Client: My target is a site-specific, adenine-specific DNA methyltransferase, or possibly one domain of it. Where does my 68-residue minibinder sit?

Target sequence: MSHVRIRSPLLWYGGKCKLAQIIINLIPQHRCYVEPFAGGAHVLTQKPPAEFEVYNDIDGEVVNFLLELRKDPDRMAAALETLPYSRALYERWKWEEWPAEPFERAVRWFYINRSAVAAGNNHRSGWRHGNTRNPAKDFHTSISLLKAFAERFKYVQIECRDFREVIQVYDSPYTVF

Starting binder: GVKRYPFGNNLIIEILDDDGELAIIIWKRIGPGEYRPVLVAFFDRADITDEQISELVDFSADLFERHR

Here is the predicted structure of the unmutated complex.
Amino acid sequence: MSHVRIRSPLLWYGGKCKLAQIIINLIPQHRCYVEPFAGGAHVLTQKPPAEFEVYNDIDGEVVNFLLELRKDPDRMAAALETLPYSRALYERWKWEEWPAEPFERAVRWFYINRSAVAAGNNHRSGWRHGNTRNPAKDFHTSISLLKAFAERFKYVQIECRDFREVIQVYDSPYTVF
Amino acid sequence: GVKRYPFGNNLIIEILDDDGELAIIIWKRIGPGEYRPVLVAFFDRADITDEQISELVDFSADLFERHR
């Protein structure tokens, strides 16, 4: 089956560039690929799939998002498509008590992830805005990536553990981390 | 920048820090002058501290050095 590189919808650092390409080209033949601090899964999604793949991140919020996205990516995309790109909504959701329900929590997490100036769940990060690049368009572009991203994880083993535990569990002569 | 140094008898640690991107590579010796990557970790530099880098490297390299 031919490999298609998948762009991650998660805001991390803008665009992978020269260093990521160099790193992917250095990865030797292997049967198992493990990302111990996977975050937005930028290397995993750009690399050709291995026979065995493991995503790990100790951050329960990104893992919850991945689990809810895999469950029903169309539902996730539909929920996000209805959200306005709004400073008021961003600030409200950042400071309100977060919902306990996993799907609604995942929607809020993604909205904050894509609306923040800094990557991830930086509580001190401001709302991304500007007049030279349209972050509302960037937000909707990220929604369009969700279905392919979810499909990429169909056969990925998803962990949410300390990296030391993951490395010990999956280490083998056939594993690259 | 690039930092590269030996760890024990069989490993080389390589840390690449360029333009907000960080890569950590642990190379394991598989023969005379021949090395194979056993860990290739990639980060946004802002997402990992120097202490976390040291913890990842020290733990992983110690484990990989023992498993020859």

Consultant: Its strands and helix cover a largely hydrophobic surface, including target L19, I23, F37 and F163, and one strand pairs with the backbone of target F177. All structures and binding effects here are computed predictions, not measurements.

Client: The first step is V40G. Binder V40, in strand 4, touches target I23 and shares a backbone hydrogen bond with F177. Would you expect this to destabilise the complex?

Consultant: Yes, it is likely destabilised, so the start remains our template, the best design so far. No reliable pose emerges, but glycine plausibly sacrifices packing and loosens the strand.

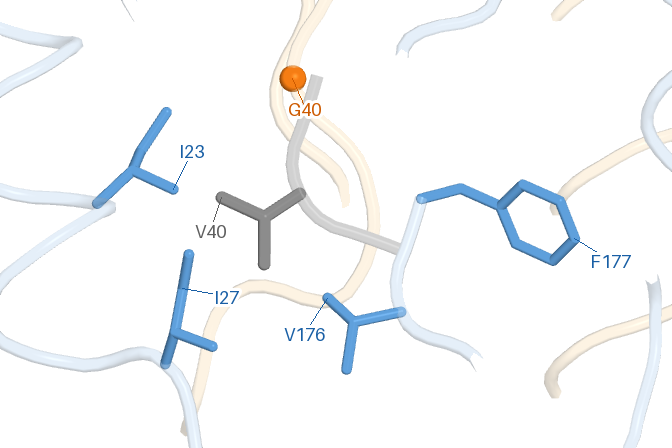
V40G near target I23, I27, V176 and F177, with the old side chain gray, the new one orange and target residues blue. In every panel, a dashed line is a polar contact in that particular model; the text counts only contacts that most of the models share.

Client: Binder L22, in strand 3, only grazes target L19. True or false: L22G would outperform the template.

Consultant: False, a tie is predicted, and the template stays. The leucine may contribute little, though the variant's placement is too uncertain to interpret.

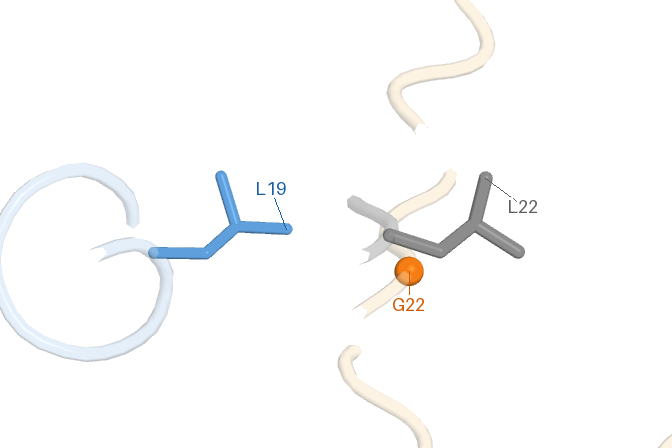
L22G beside target L19.

Client: Binder F42, in strand 4, rests against target W12, L19, A20 and V43. If F42I were built, would it beat the template?

Consultant: Most likely yes, by a wide margin, and it becomes the template. I42 keeps those partners and adds target I23, while binder E21 reaches target K18. A compact, branched side chain seems to fit this hydrophobic patch better than a flat ring.

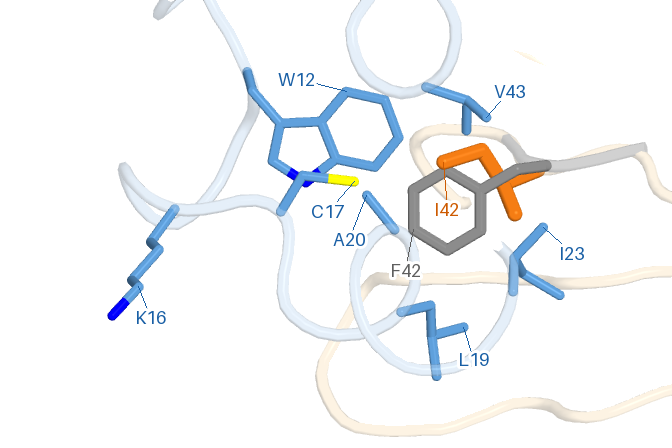
F42I among target W12, L19, A20, I23 and V43.

Client: Binder L63, in the helix, touches target D171. Could you help me understand how L63Y affects recognition?

Consultant: Predicted recognition improves, so Y63 is carried forward. It packs against target I167, Q168 and D171 and hydrogen-bonds to D171. A ring tipped with a hydroxyl probably suits this partly polar surface, outweighing the binder's lost contacts with target K18 and Q29 and between binder L56 and target F163.

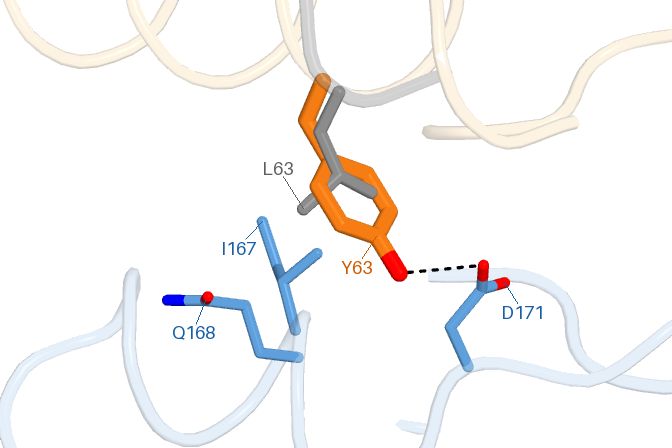
L63Y with target I167, Q168 and D171.

Client: Binder V40 meets target I23 and F177, and binder L56, in the helix, meets target F37. Would V40M+L56I bind weaker or stronger?

Consultant: Stronger, the predictions say, and both enter the template. M40 keeps the backbone bond and spans target I23, L26, I27 and V176; I56 touches target F37 and F163. Binder D19 and E21 engage target K18, while binder V38 loses its backbone bond. Broader hydrophobic packing may explain the gain, but neither substitution can be credited alone.

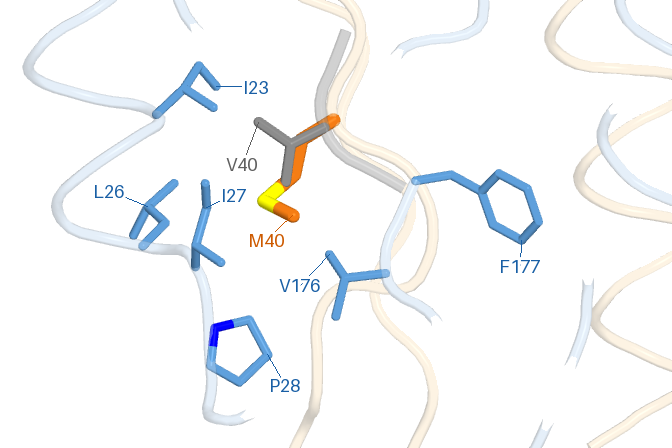
V40M with target I23, L26, I27, V176 and F177.

Client: Binder E21, in strand 3, lies against target W12, C17, K18 and L19, hydrogen-bonding to W12 and the K18 and L19 backbone. Would E21D destabilise the complex?

Consultant: No, predicted stability is about the same, and E21 stays. The shorter aspartate loses K18 and the backbone bonds but keeps the rest, which may suffice.

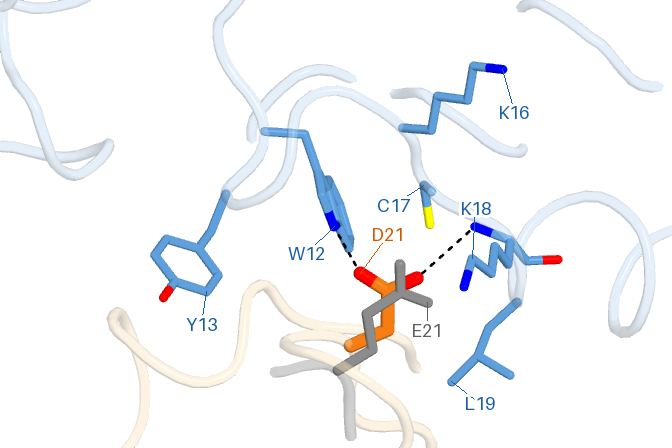
E21D near target W12, C17, K18 and L19.

Client: In the binder's loops, D19 forms a salt bridge with target K18, and D47 touches target G120. True or false: D19Q+D47S would outperform the template.

Consultant: False, they are expected to tie, so neither is kept. Q19 hydrogen-bonds to K18, perhaps replacing the salt bridge, while S47 has no lasting partner.

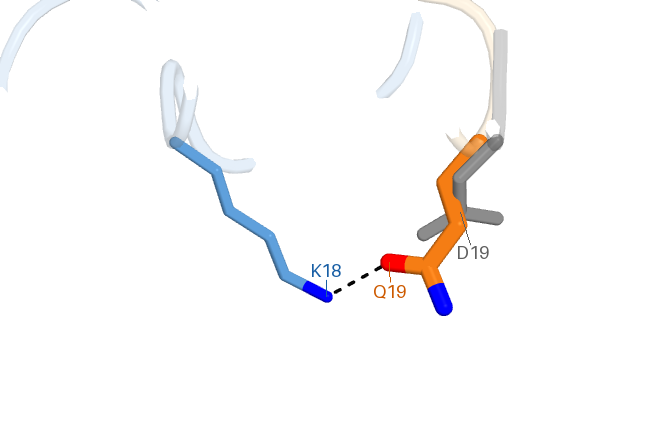
D19Q beside target K18.

Client: Binder A41, in strand 4, contacts target F37. Assuming A41L were built, would it beat the template?

Consultant: Probably not; they are modelled as even, and A41 stays. Leucine adds target P36, and binder V38 regains its backbone bond. The contacts don't explain why no benefit follows.

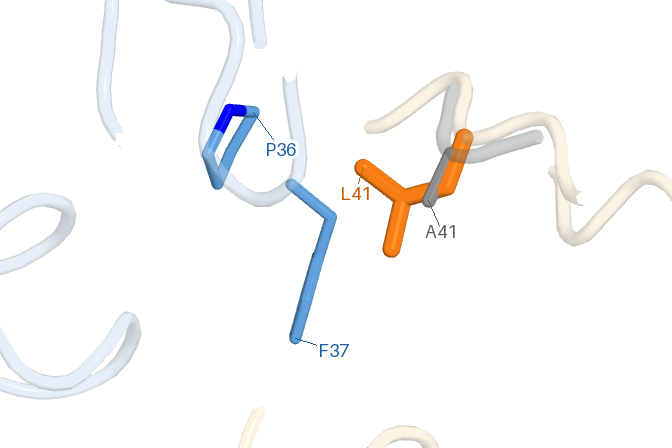
A41L with target P36 and F37.

Client: Binder D44, in strand 4, leans on target W12 and Y13 and hydrogen-bonds to the Y13 backbone. What does D44L do to recognition?

Consultant: Computed recognition looks essentially the same, so D44 remains. Leucine keeps both aromatic neighbours and adds target A119, possibly offsetting the lost hydrogen bond.

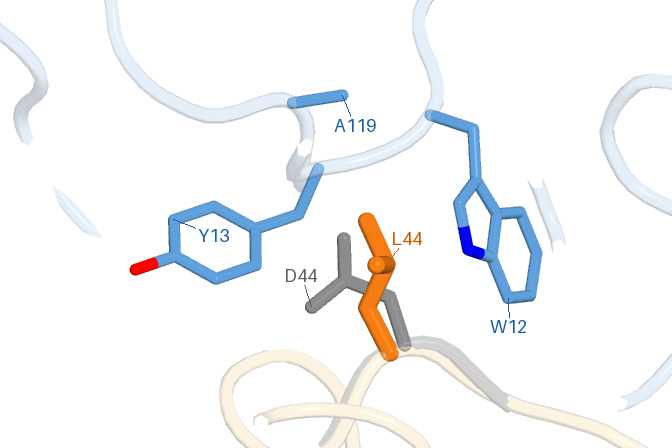
D44L with target W12, Y13 and A119.

Client: Binder loop residue D47 sits against target G120. Would D47E bind weaker or stronger?

Consultant: Probably neither; predicted binding is roughly equal, and the template stands. Glutamate keeps the same charge and contact, so its extra length apparently adds little.

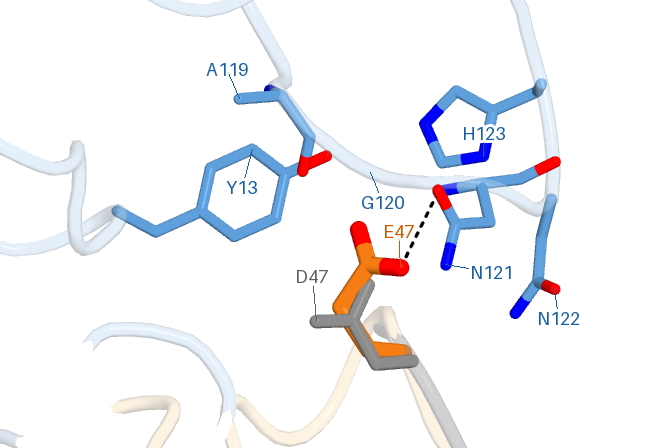
D47E near target Y13, A119, G120 and N121.

Client: Binder R36, in strand 4, rests on target P28. Would you expect R36F to destabilise the complex?

Consultant: No, stability is expected to hold level, and R36 stays. The ring touches target P28 and V176, but binder D19 loses its salt bridge, so the changes may cancel.

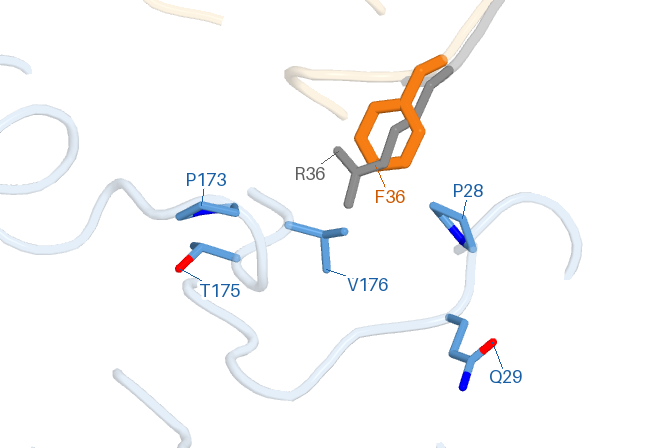
R36F near target P28, Q29 and V176.

Client: Binder V38, in strand 4, brushes target F177, and binder F64, in the helix, packs against target I167 and F177. True or false: V38I+F64I would outperform the template.

Consultant: False, the prediction is a tie, and neither is adopted. I38 makes a backbone bond with F177, while I64 has no persistent contact. Binder F59 picks up target I167, which may help compensate.

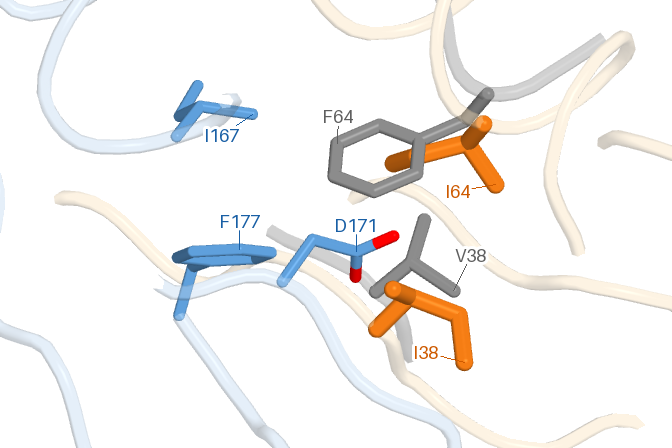
V38I+F64I with target I167, D171 and F177.

Client: Binder F64 still meets target I167 and F177, and binder R68, in the terminal loop, touches target P173. Would F64V+R68P beat the template?

Consultant: Probably not; it is predicted to fall far short, so the template holds. Neither new residue keeps a stable contact, and binder M40 and I42 lose target L26 and V43, respectively. Releasing both end contacts may be the cost. Position 64 also disengages in the preceding tie, so I can't blame it alone.

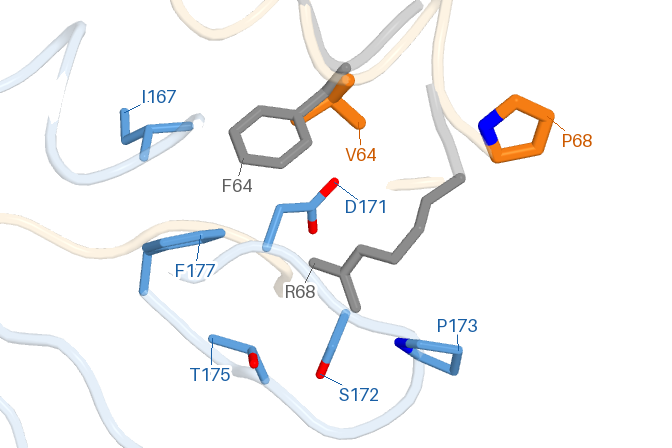
F64V+R68P with target I167, P173 and F177.

Client: Binder A46, in a loop, scarcely reaches target N121. I wonder how A46H affects recognition.

Consultant: It looks essentially unchanged in the predictions, and A46 stays. Histidine meets target Y13, perhaps balanced by the loss of binder D19's salt bridge and binder E21's hydrogen bond to target W12.

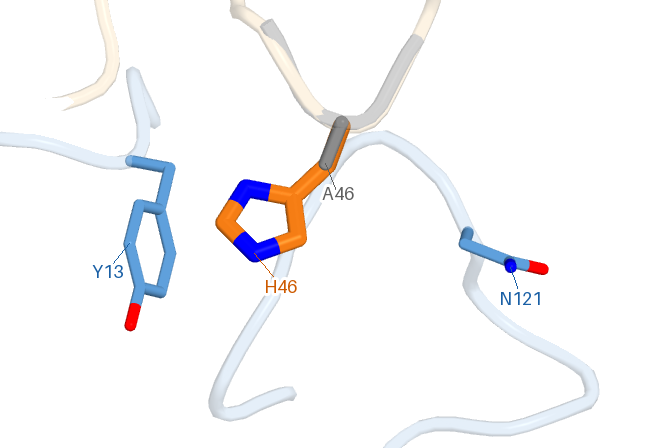
A46H with target Y13 and N121.

Client: Returning to binder R36, against target P28, would R36D bind weaker or stronger?

Consultant: Probably neither; computed binding is about equal, so R36 remains. Aspartate still touches P28. With arginine, phenylalanine and aspartate all level, charge seems unimportant here.

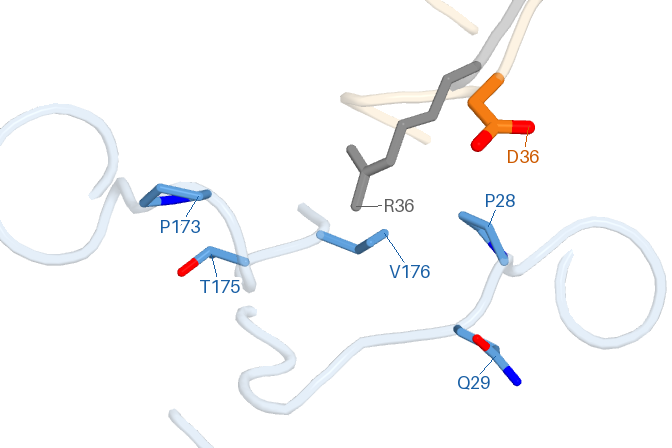
R36D near target P28, Q29 and V176.

Client: Binder W27, in strand 3, lies against target L26. Would W27V destabilise the complex?

Consultant: No, modelled stability stays about the same, and the template is unchanged. Valine makes no consistent contact, but binder M40 also covers L26, which may make the tryptophan dispensable.

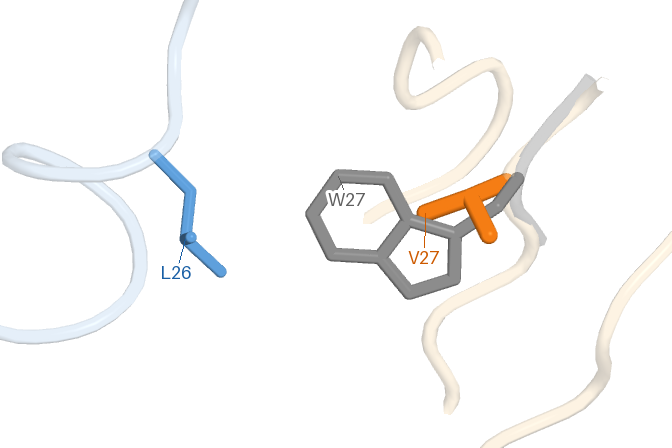
W27V beside target L26.

Client: Which design comes out best overall?

Consultant: The one carrying V40M+F42I+L56I+L63Y, which is predicted to bind far better than the start, with a confidently modelled interface.

Its sequence: GVKRYPFGNNLIIEILDDDGELAIIIWKRIGPGEYRPVLMAIFDRADITDEQISEIVDFSADYFERHR

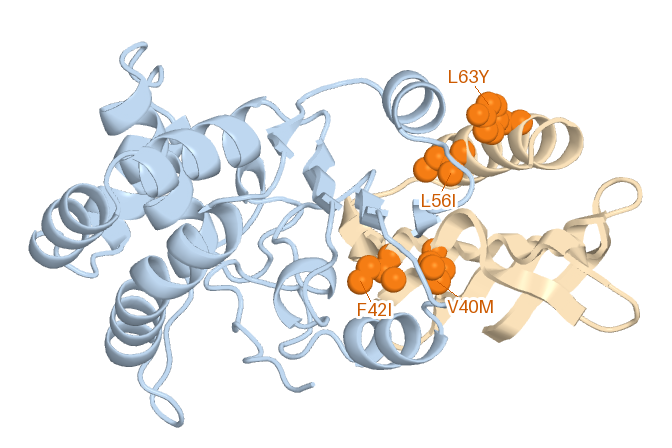
The whole final complex, with the target pale blue, the binder pale orange and side chains that differ from the start as orange spheres.

Client: So what does this target want from a binder?

Consultant: The predictions favor a strand paired with target F177 and carrying well-fitted hydrophobic side chains. The clearest preference is isoleucine over phenylalanine at binder position 42, facing target W12, L19 and I23. Methionine at binder 40, reaching target L26 and I27, is favored together with isoleucine at binder 56, against target F37 and F163. At binder 63, tyrosine offers both packing and a hydrogen bond to target D171.

The substitutions tried at binder 19, 21, 27, 36, 41, 44, 46 and 47 barely shift predicted binding, so an added contact need not mean a gain. The predictions argue against glycine at binder 40, and against combining valine at 64 with proline at 68.